Q: The target is the penicillinase repressor from Planctomycetia.

Target sequence: MPPTEPTERELEALKVLWEREEATVREIFEAMNAGGNTGADGLAYTTVLSLLQVMQQKGLVAFRKEGKAHVYRAKIKRERTFRQLAGGFLERVFDGAVDEYLVHALESRKLSADELDELDAMIAEARRTAKPAIGSKKATTKTTNSQRKGGSR

Starting minibinder: SEESEEEEEEEEEEEEEEEEELLRELRKLFERIMRRPKRALKRFGSPKVRKEALAEMDTFKRQFNILIN

A: All structures and binding effects here are predictions, not measurements.

Q: Are Arg32→Phe and Arg43→Lys likely to make the binder stickier?

A: No, likely unchanged, so the starting design remains the parent sequence. Neither arginine has a steady partner, nor does Phe32, and Lys43 only grazes target Glu115. New contacts from binder Phe44 and Ser46 bring no evident benefit.

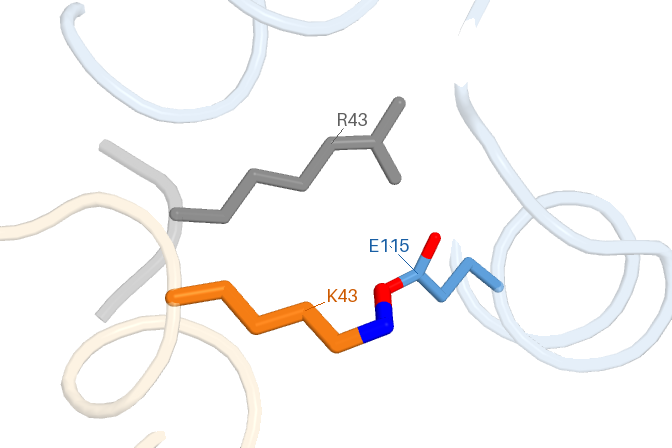
Arg43→Lys near target Glu115, with the old side chain gray, the new one orange and target residues blue. Throughout, dashed lines are the polar contacts of just the one model drawn; the text follows the consensus of the predictions, so the two can differ.

Q: Does the mutant with Thr59→His and Leu67→Glu hold on more tightly?

A: Seemingly not; its predicted grip loosens sharply, leaving no reliable pose. Thr59 only brushes target Glu8, but Leu67 nestles among target Trp18, Arg78, Thr81 and Phe82. Putting a charge in that largely greasy pocket is the likelier cause.

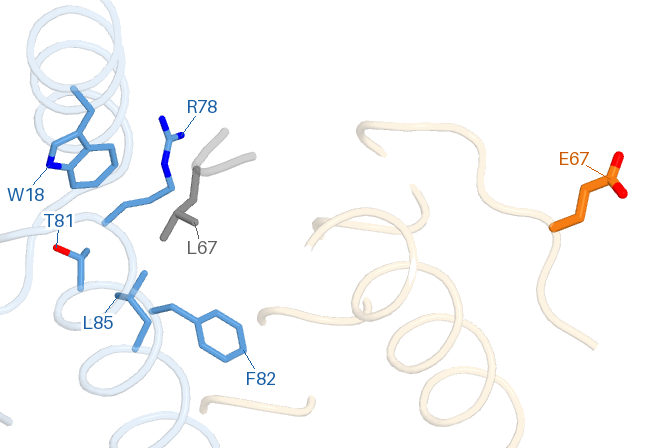
Leu67→Glu among target Trp18, Arg78 and Phe82.

Q: How do Glu56→Asp and Phe60→Met alter the interaction?

A: It is predicted to be greatly diminished, with no convincing complex. Glu56 forms a salt bridge with target Arg92, while Phe60 lies against target Phe82, Leu85, Ala86 and Phe89. The shorter aspartate may not reach, and flexible methionine may replace a ring poorly.

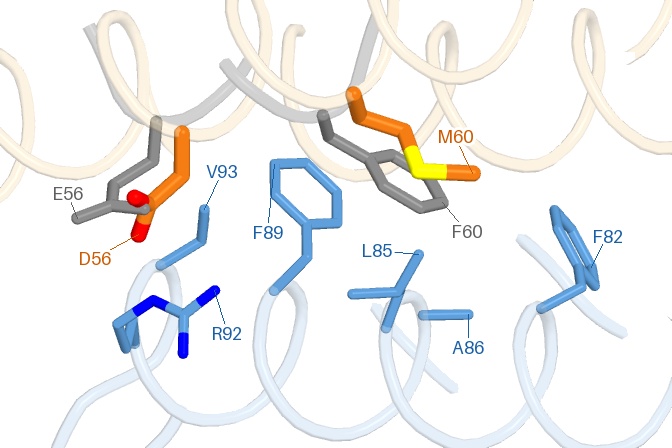
Phe60→Met and Glu56→Asp beside target Phe82, Phe89 and Arg92.

Q: Are Arg32→Gly, Met34→Gln, Thr59→Gly and Ile68→Met likely to make it stickier?

A: No, likely far less sticky, and its placement becomes uncertain. Of these residues, only Met34 has a substantial contact, with target Phe89. Polar glutamine may suit that ring less well, and a glycine in each helix could destabilize the binder.

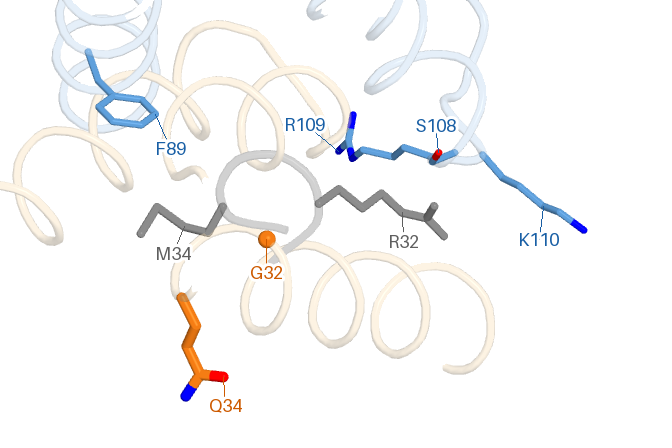
Arg32→Gly and Met34→Gln, with target Phe89 and Arg109.

Q: Does the mutant with Arg32→Asp and Arg62→Lys hold on more tightly?

A: Seemingly not; its modelled grip stays similar. Binder position 32 still has no steady partner. Lys62 loses the arginine's salt bridge to target Glu8, which suggests that this bridge is dispensable.

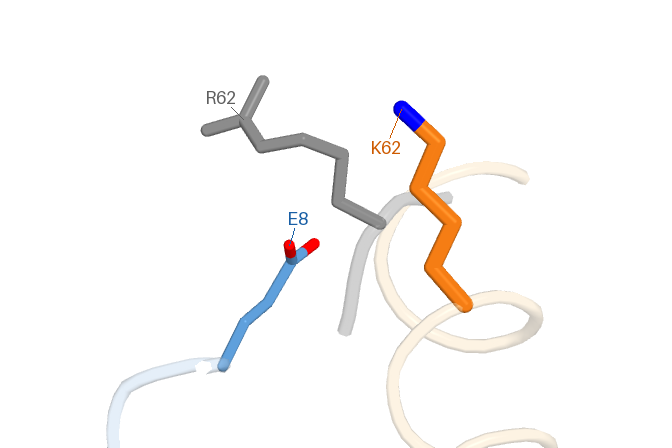
Arg62→Lys beside target Glu8.

Q: What do Phe44→Tyr and Phe60→Tyr do to the interaction?

A: The computed interaction is much diminished, with no dependable pose. Phe44 only skims target Glu100, whereas Phe60 sits in the hydrophobic patch around target Phe82 and Phe89. An added hydroxyl there may be crowded or lack a hydrogen-bond partner, though neither edit is isolated.

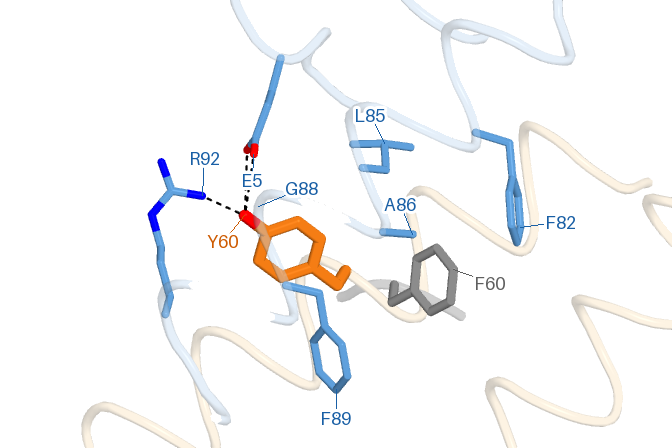
Phe60→Tyr among target Phe82, Leu85, Ala86 and Phe89.

Q: Are Leu29→Glu and Arg36→Met likely to make the binder stickier?

A: Yes, likely stickier, and this mutant becomes the parent sequence. Arg36 has no steady contact, but Met36 reaches target Phe94, Met122 and Glu125. Glu29 rests on target Phe82 as leucine does. The added hydrophobic contact plausibly explains the gain, although the edits come together.

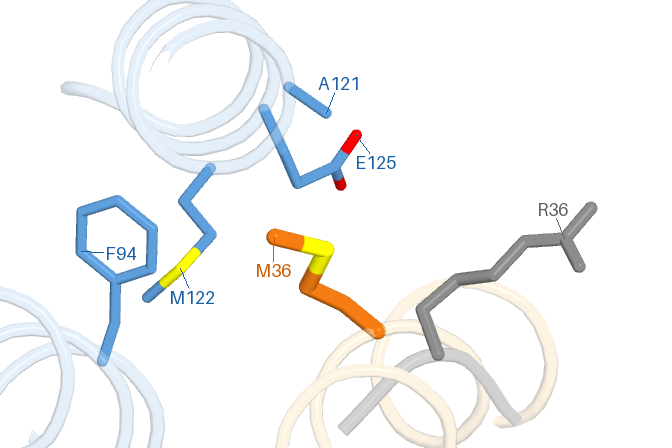
Arg36→Met with target Phe94, Met122 and Glu125.

Q: Does the mutant with Leu26→Val, Glu29→Lys, Pro37→Met and Phe44→Trp grip more tightly?

A: Seemingly not; its predicted grip is far looser. The binder shifts, and both Met37 and Trp44 meet target Phe94 and Tyr101. However, Val26 and Lys29 leave target Phe82, and binder Ile33 loses target Phe82, Phe89 and Leu90. The new contacts apparently cannot replace that central packing.

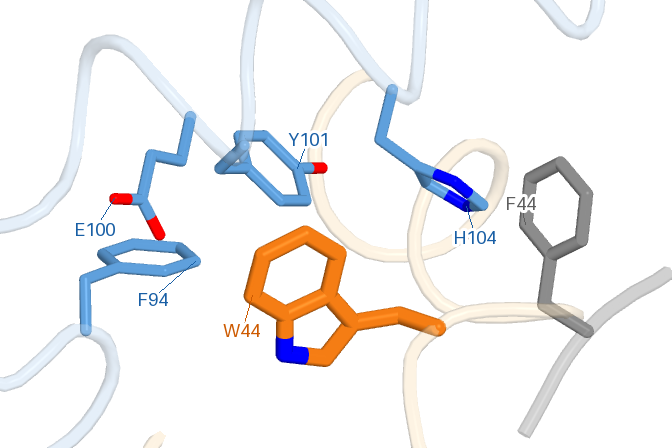
Phe44→Trp with target Phe94, Glu100, Tyr101 and His104.

Q: How do Val49→Leu and Leu67→Ile alter the interaction?

A: They leave it essentially unaltered in the predictions and are not kept. Either side chain at binder position 49 touches target Glu100. Ile67 keeps target Trp18, Arg78 and Phe82 while trading Thr81 for Leu11, so the pocket seems to accept either hydrophobic shape.

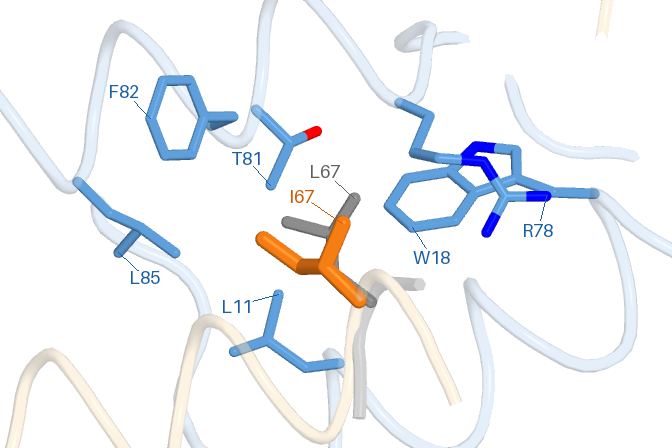
Leu67→Ile among target Leu11, Trp18, Arg78 and Phe82.

Q: Are Leu23→Tyr and Val49→Lys likely to add stickiness?

A: No, it is likely unchanged. Tyr23 adds a hydrogen bond to target Arg78, and Lys49 stays against target Glu100. Binder Glu19 loses its salt bridge to that arginine and binder Met34 leaves target Phe89, perhaps cancelling any gain.

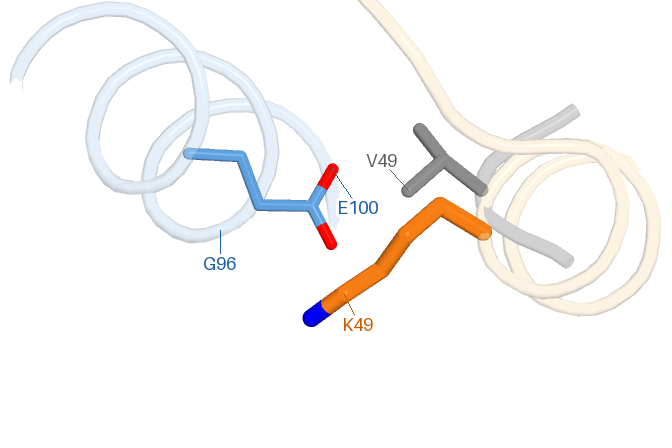
Val49→Lys near target Gly96 and Glu100.

Q: Does the mutant with Leu26→Asn, Pro37→Leu, Glu56→Tyr and Leu67→Ile hold on more tightly?

A: Seemingly not; its computed grip weakens greatly, and no clear pose emerges. Ile67 is tolerated earlier, so suspicion falls on the others, which disturb residues contacting target Phe82, Phe89 and Val93 and remove the charge paired with target Arg92.

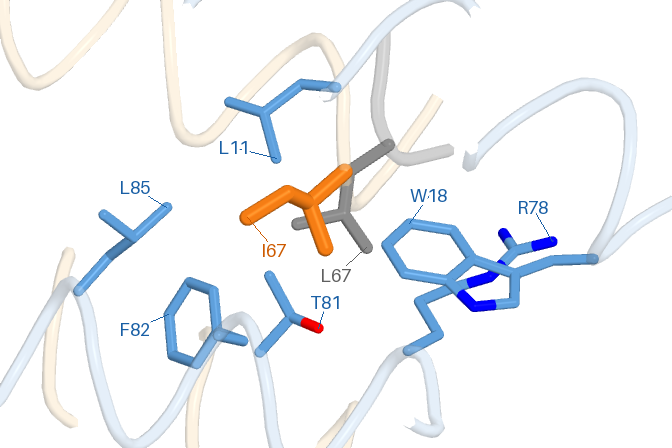
Leu67→Ile with target Leu11, Trp18 and Phe82.

Q: How do Val49→Ala and Leu67→Asp affect the interaction?

A: It is predicted to be severely diminished, without a trustworthy pose. Alanine offers target Glu100 less surface, but binder position 49 accepts varied side chains. Aspartate, like glutamate before it, probably fits badly beside target Trp18 and Phe82.

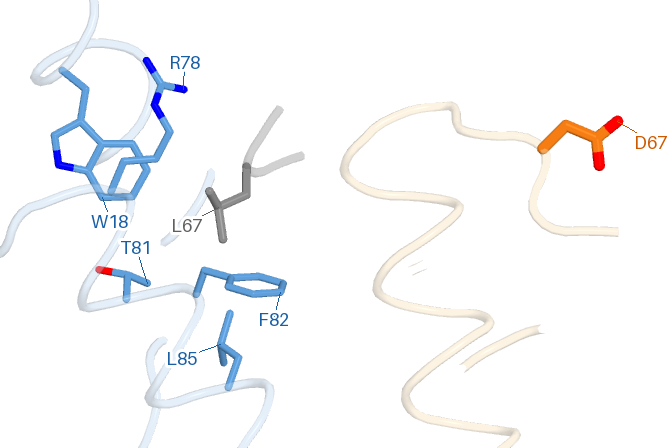
Leu67→Asp among target Trp18, Arg78 and Phe82.

Q: Are Glu9→Thr, Leu23→Lys, Glu52→Lys and Leu67→Ile likely to make the binder stickier?

A: Yes, likely stickier, and all four enter the parent sequence. The contacts do not explain why. Thr9 has no steady partner, Lys23 sits near the like charge of target Arg78, and Lys52 merely grazes target Arg92. Ile67 fills its pocket as it does in an earlier neutral mutant.

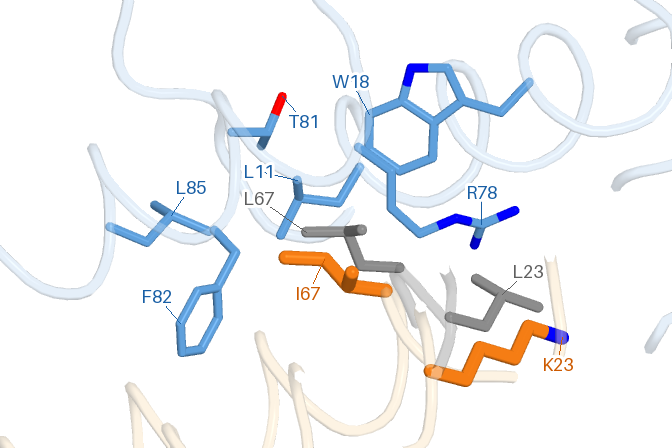
Leu67→Ile and Leu23→Lys with target Trp18, Arg78 and Phe82.

Q: Does the mutant with Phe30→Leu, Phe44→Ile, Met57→Leu and Arg62→Lys hold on more tightly?

A: Seemingly not; its modelled grip loosens markedly, and the binder moves. Leu30 nearly loses target Phe82, and Lys62 gives up the bridge to target Glu8. Leu57 retains target Phe89, while Ile44 finds target Val103. Since Lys62 is tolerated earlier, losing the ring at binder position 30 may matter more.

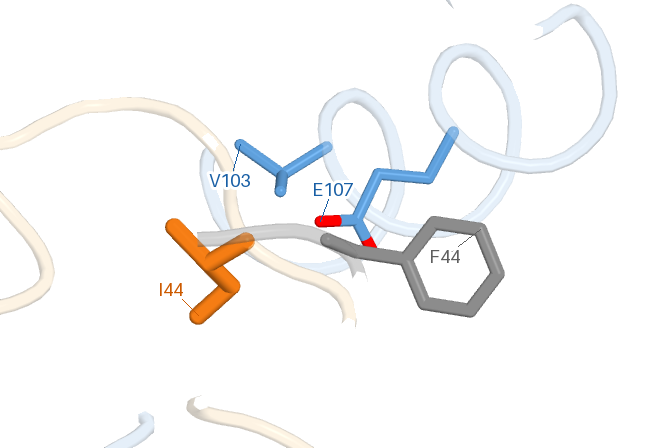
Phe44→Ile near target Val103 and Glu107.

Q: What do Phe44→Ile and Phe64→Pro do to the interaction?

A: It is expected to be far weaker, with no settled placement. Phe44 has no steady contact in this parent sequence, but Phe64 leans on target Phe82. Proline removes that ring and probably disrupts the binder's second helix.

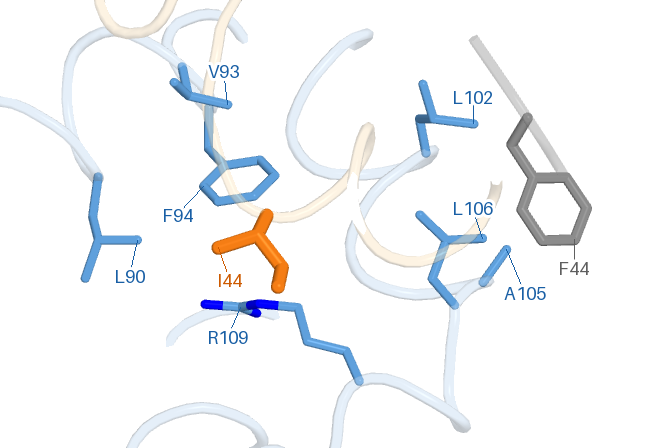
Phe44→Ile with target Leu90, Phe94 and Leu102.

Q: Are Ile33→Tyr, Gly45→Phe, Ile67→Thr and Asn69→His likely to make it stickier?

A: No, likely much less sticky, with no credible pose. The binder's loop residues Gly45 and Asn69 make little or no contact. Tyrosine may crowd Ile33's site on target Phe82, Phe89 and Leu90, while small, polar threonine may underfill the pocket at target Trp18.

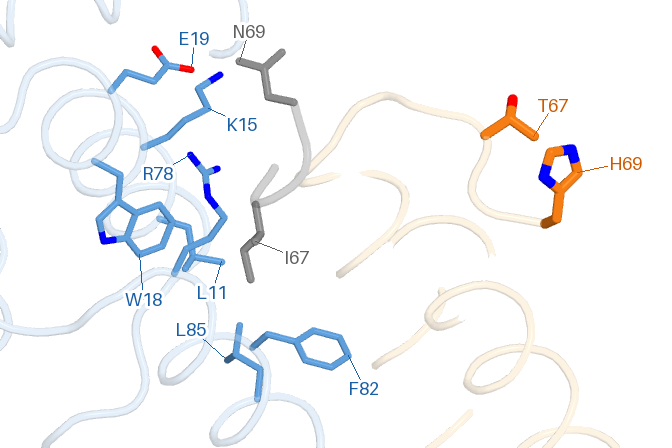
Ile67→Thr and Asn69→His with target Lys15, Trp18 and Phe82.

Q: Does the mutant with Val49→Gln and Arg62→His grip more tightly?

A: Seemingly not; its predicted grip stays similar, and the parent sequence stands. Neither Val49 nor Gln49 has a steady partner here. His62 replaces the salt bridge to target Glu8 with a hydrogen bond, again suggesting that the bridge is optional.

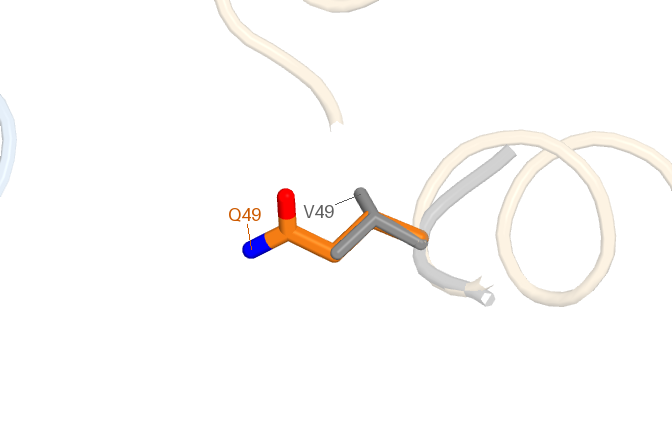
Val49→Gln, with no target residue near enough to draw.

Q: How do Pro37→Thr and Val49→Leu alter the interaction?

A: The predicted interaction is enhanced, and both join the parent sequence. Thr37 keeps target Phe89 and adds Phe94, while Leu49 now reaches target Ala97, Glu100 and Tyr101. Binder Ala40, Arg43 and Ser46 also gain contacts. Removing proline may let the first helix settle better. Leu49 appears earlier without a gain, so any benefit from it may depend on its surroundings.

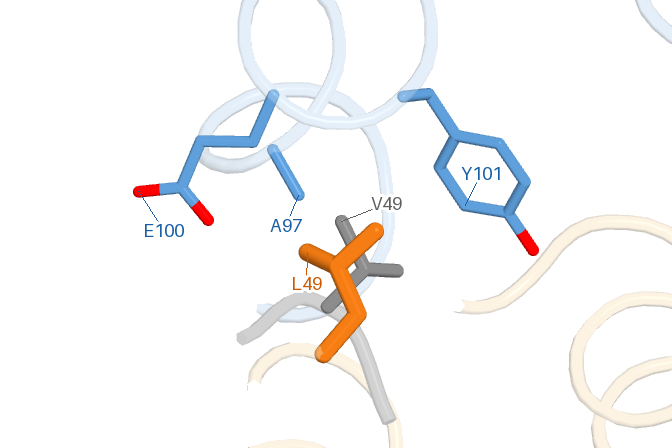
Val49→Leu beside target Ala97, Glu100 and Tyr101.

Q: Are Arg32→Met and Gln63→Phe likely to make the binder stickier?

A: No, likely unchanged, so neither is kept. Phe63 adds target Thr7 and Glu8 to glutamine's contacts with target Leu11 and Leu85. But the binder shifts, losing its salt bridges to target Glu125 and Glu118, which may offset the extra packing.

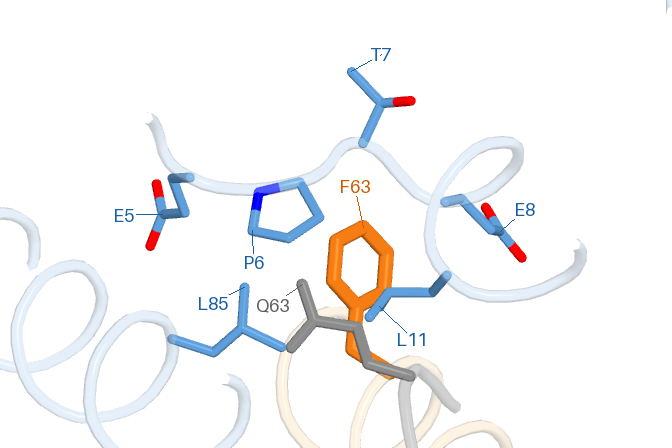
Gln63→Phe among target Thr7, Glu8, Leu11 and Leu85.

Q: Which design comes out best overall?

A: It carries Glu9→Thr, Leu23→Lys, Leu29→Glu, Arg36→Met, Pro37→Thr, Val49→Leu, Glu52→Lys and Leu67→Ile. It is predicted to bind far better than the start, with a confidently modelled interface.

Its sequence: SEESEEEETEEEEEEEEEEEELKRELRKEFERIMRMTKRALKRFGSPKLRKKALAEMDTFKRQFNIIIN

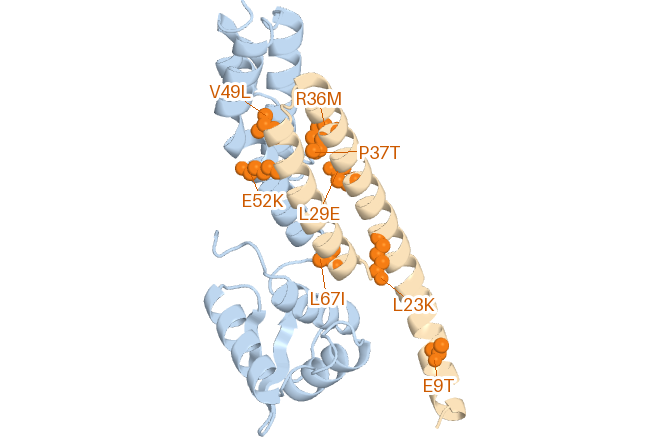
The whole final complex, with the target pale blue, the binder pale orange and side chains that differ from the start as orange spheres.

Q: What does this target want from a binder?

A: The predictions favor a hydrophobic face over target Phe82, Leu85 and Phe89, built from the binder's aromatic Phe30, Phe60 and Phe64 and its aliphatic Leu26 and Ile33. They favor leucine or isoleucine at binder position 67, beside target Trp18, and keeping binder Glu56 opposite target Arg92. Improved designs also extend toward target Phe94 and Tyr101 through binder Met36, Thr37 and Leu49, though no edit earns the credit alone.

Binder positions 32 and 62 accept several kinds of side chain. The predictions disfavor mutants that put acidic or polar residues at binder position 67, replace the central phenylalanines, or introduce glycine or proline into the helices.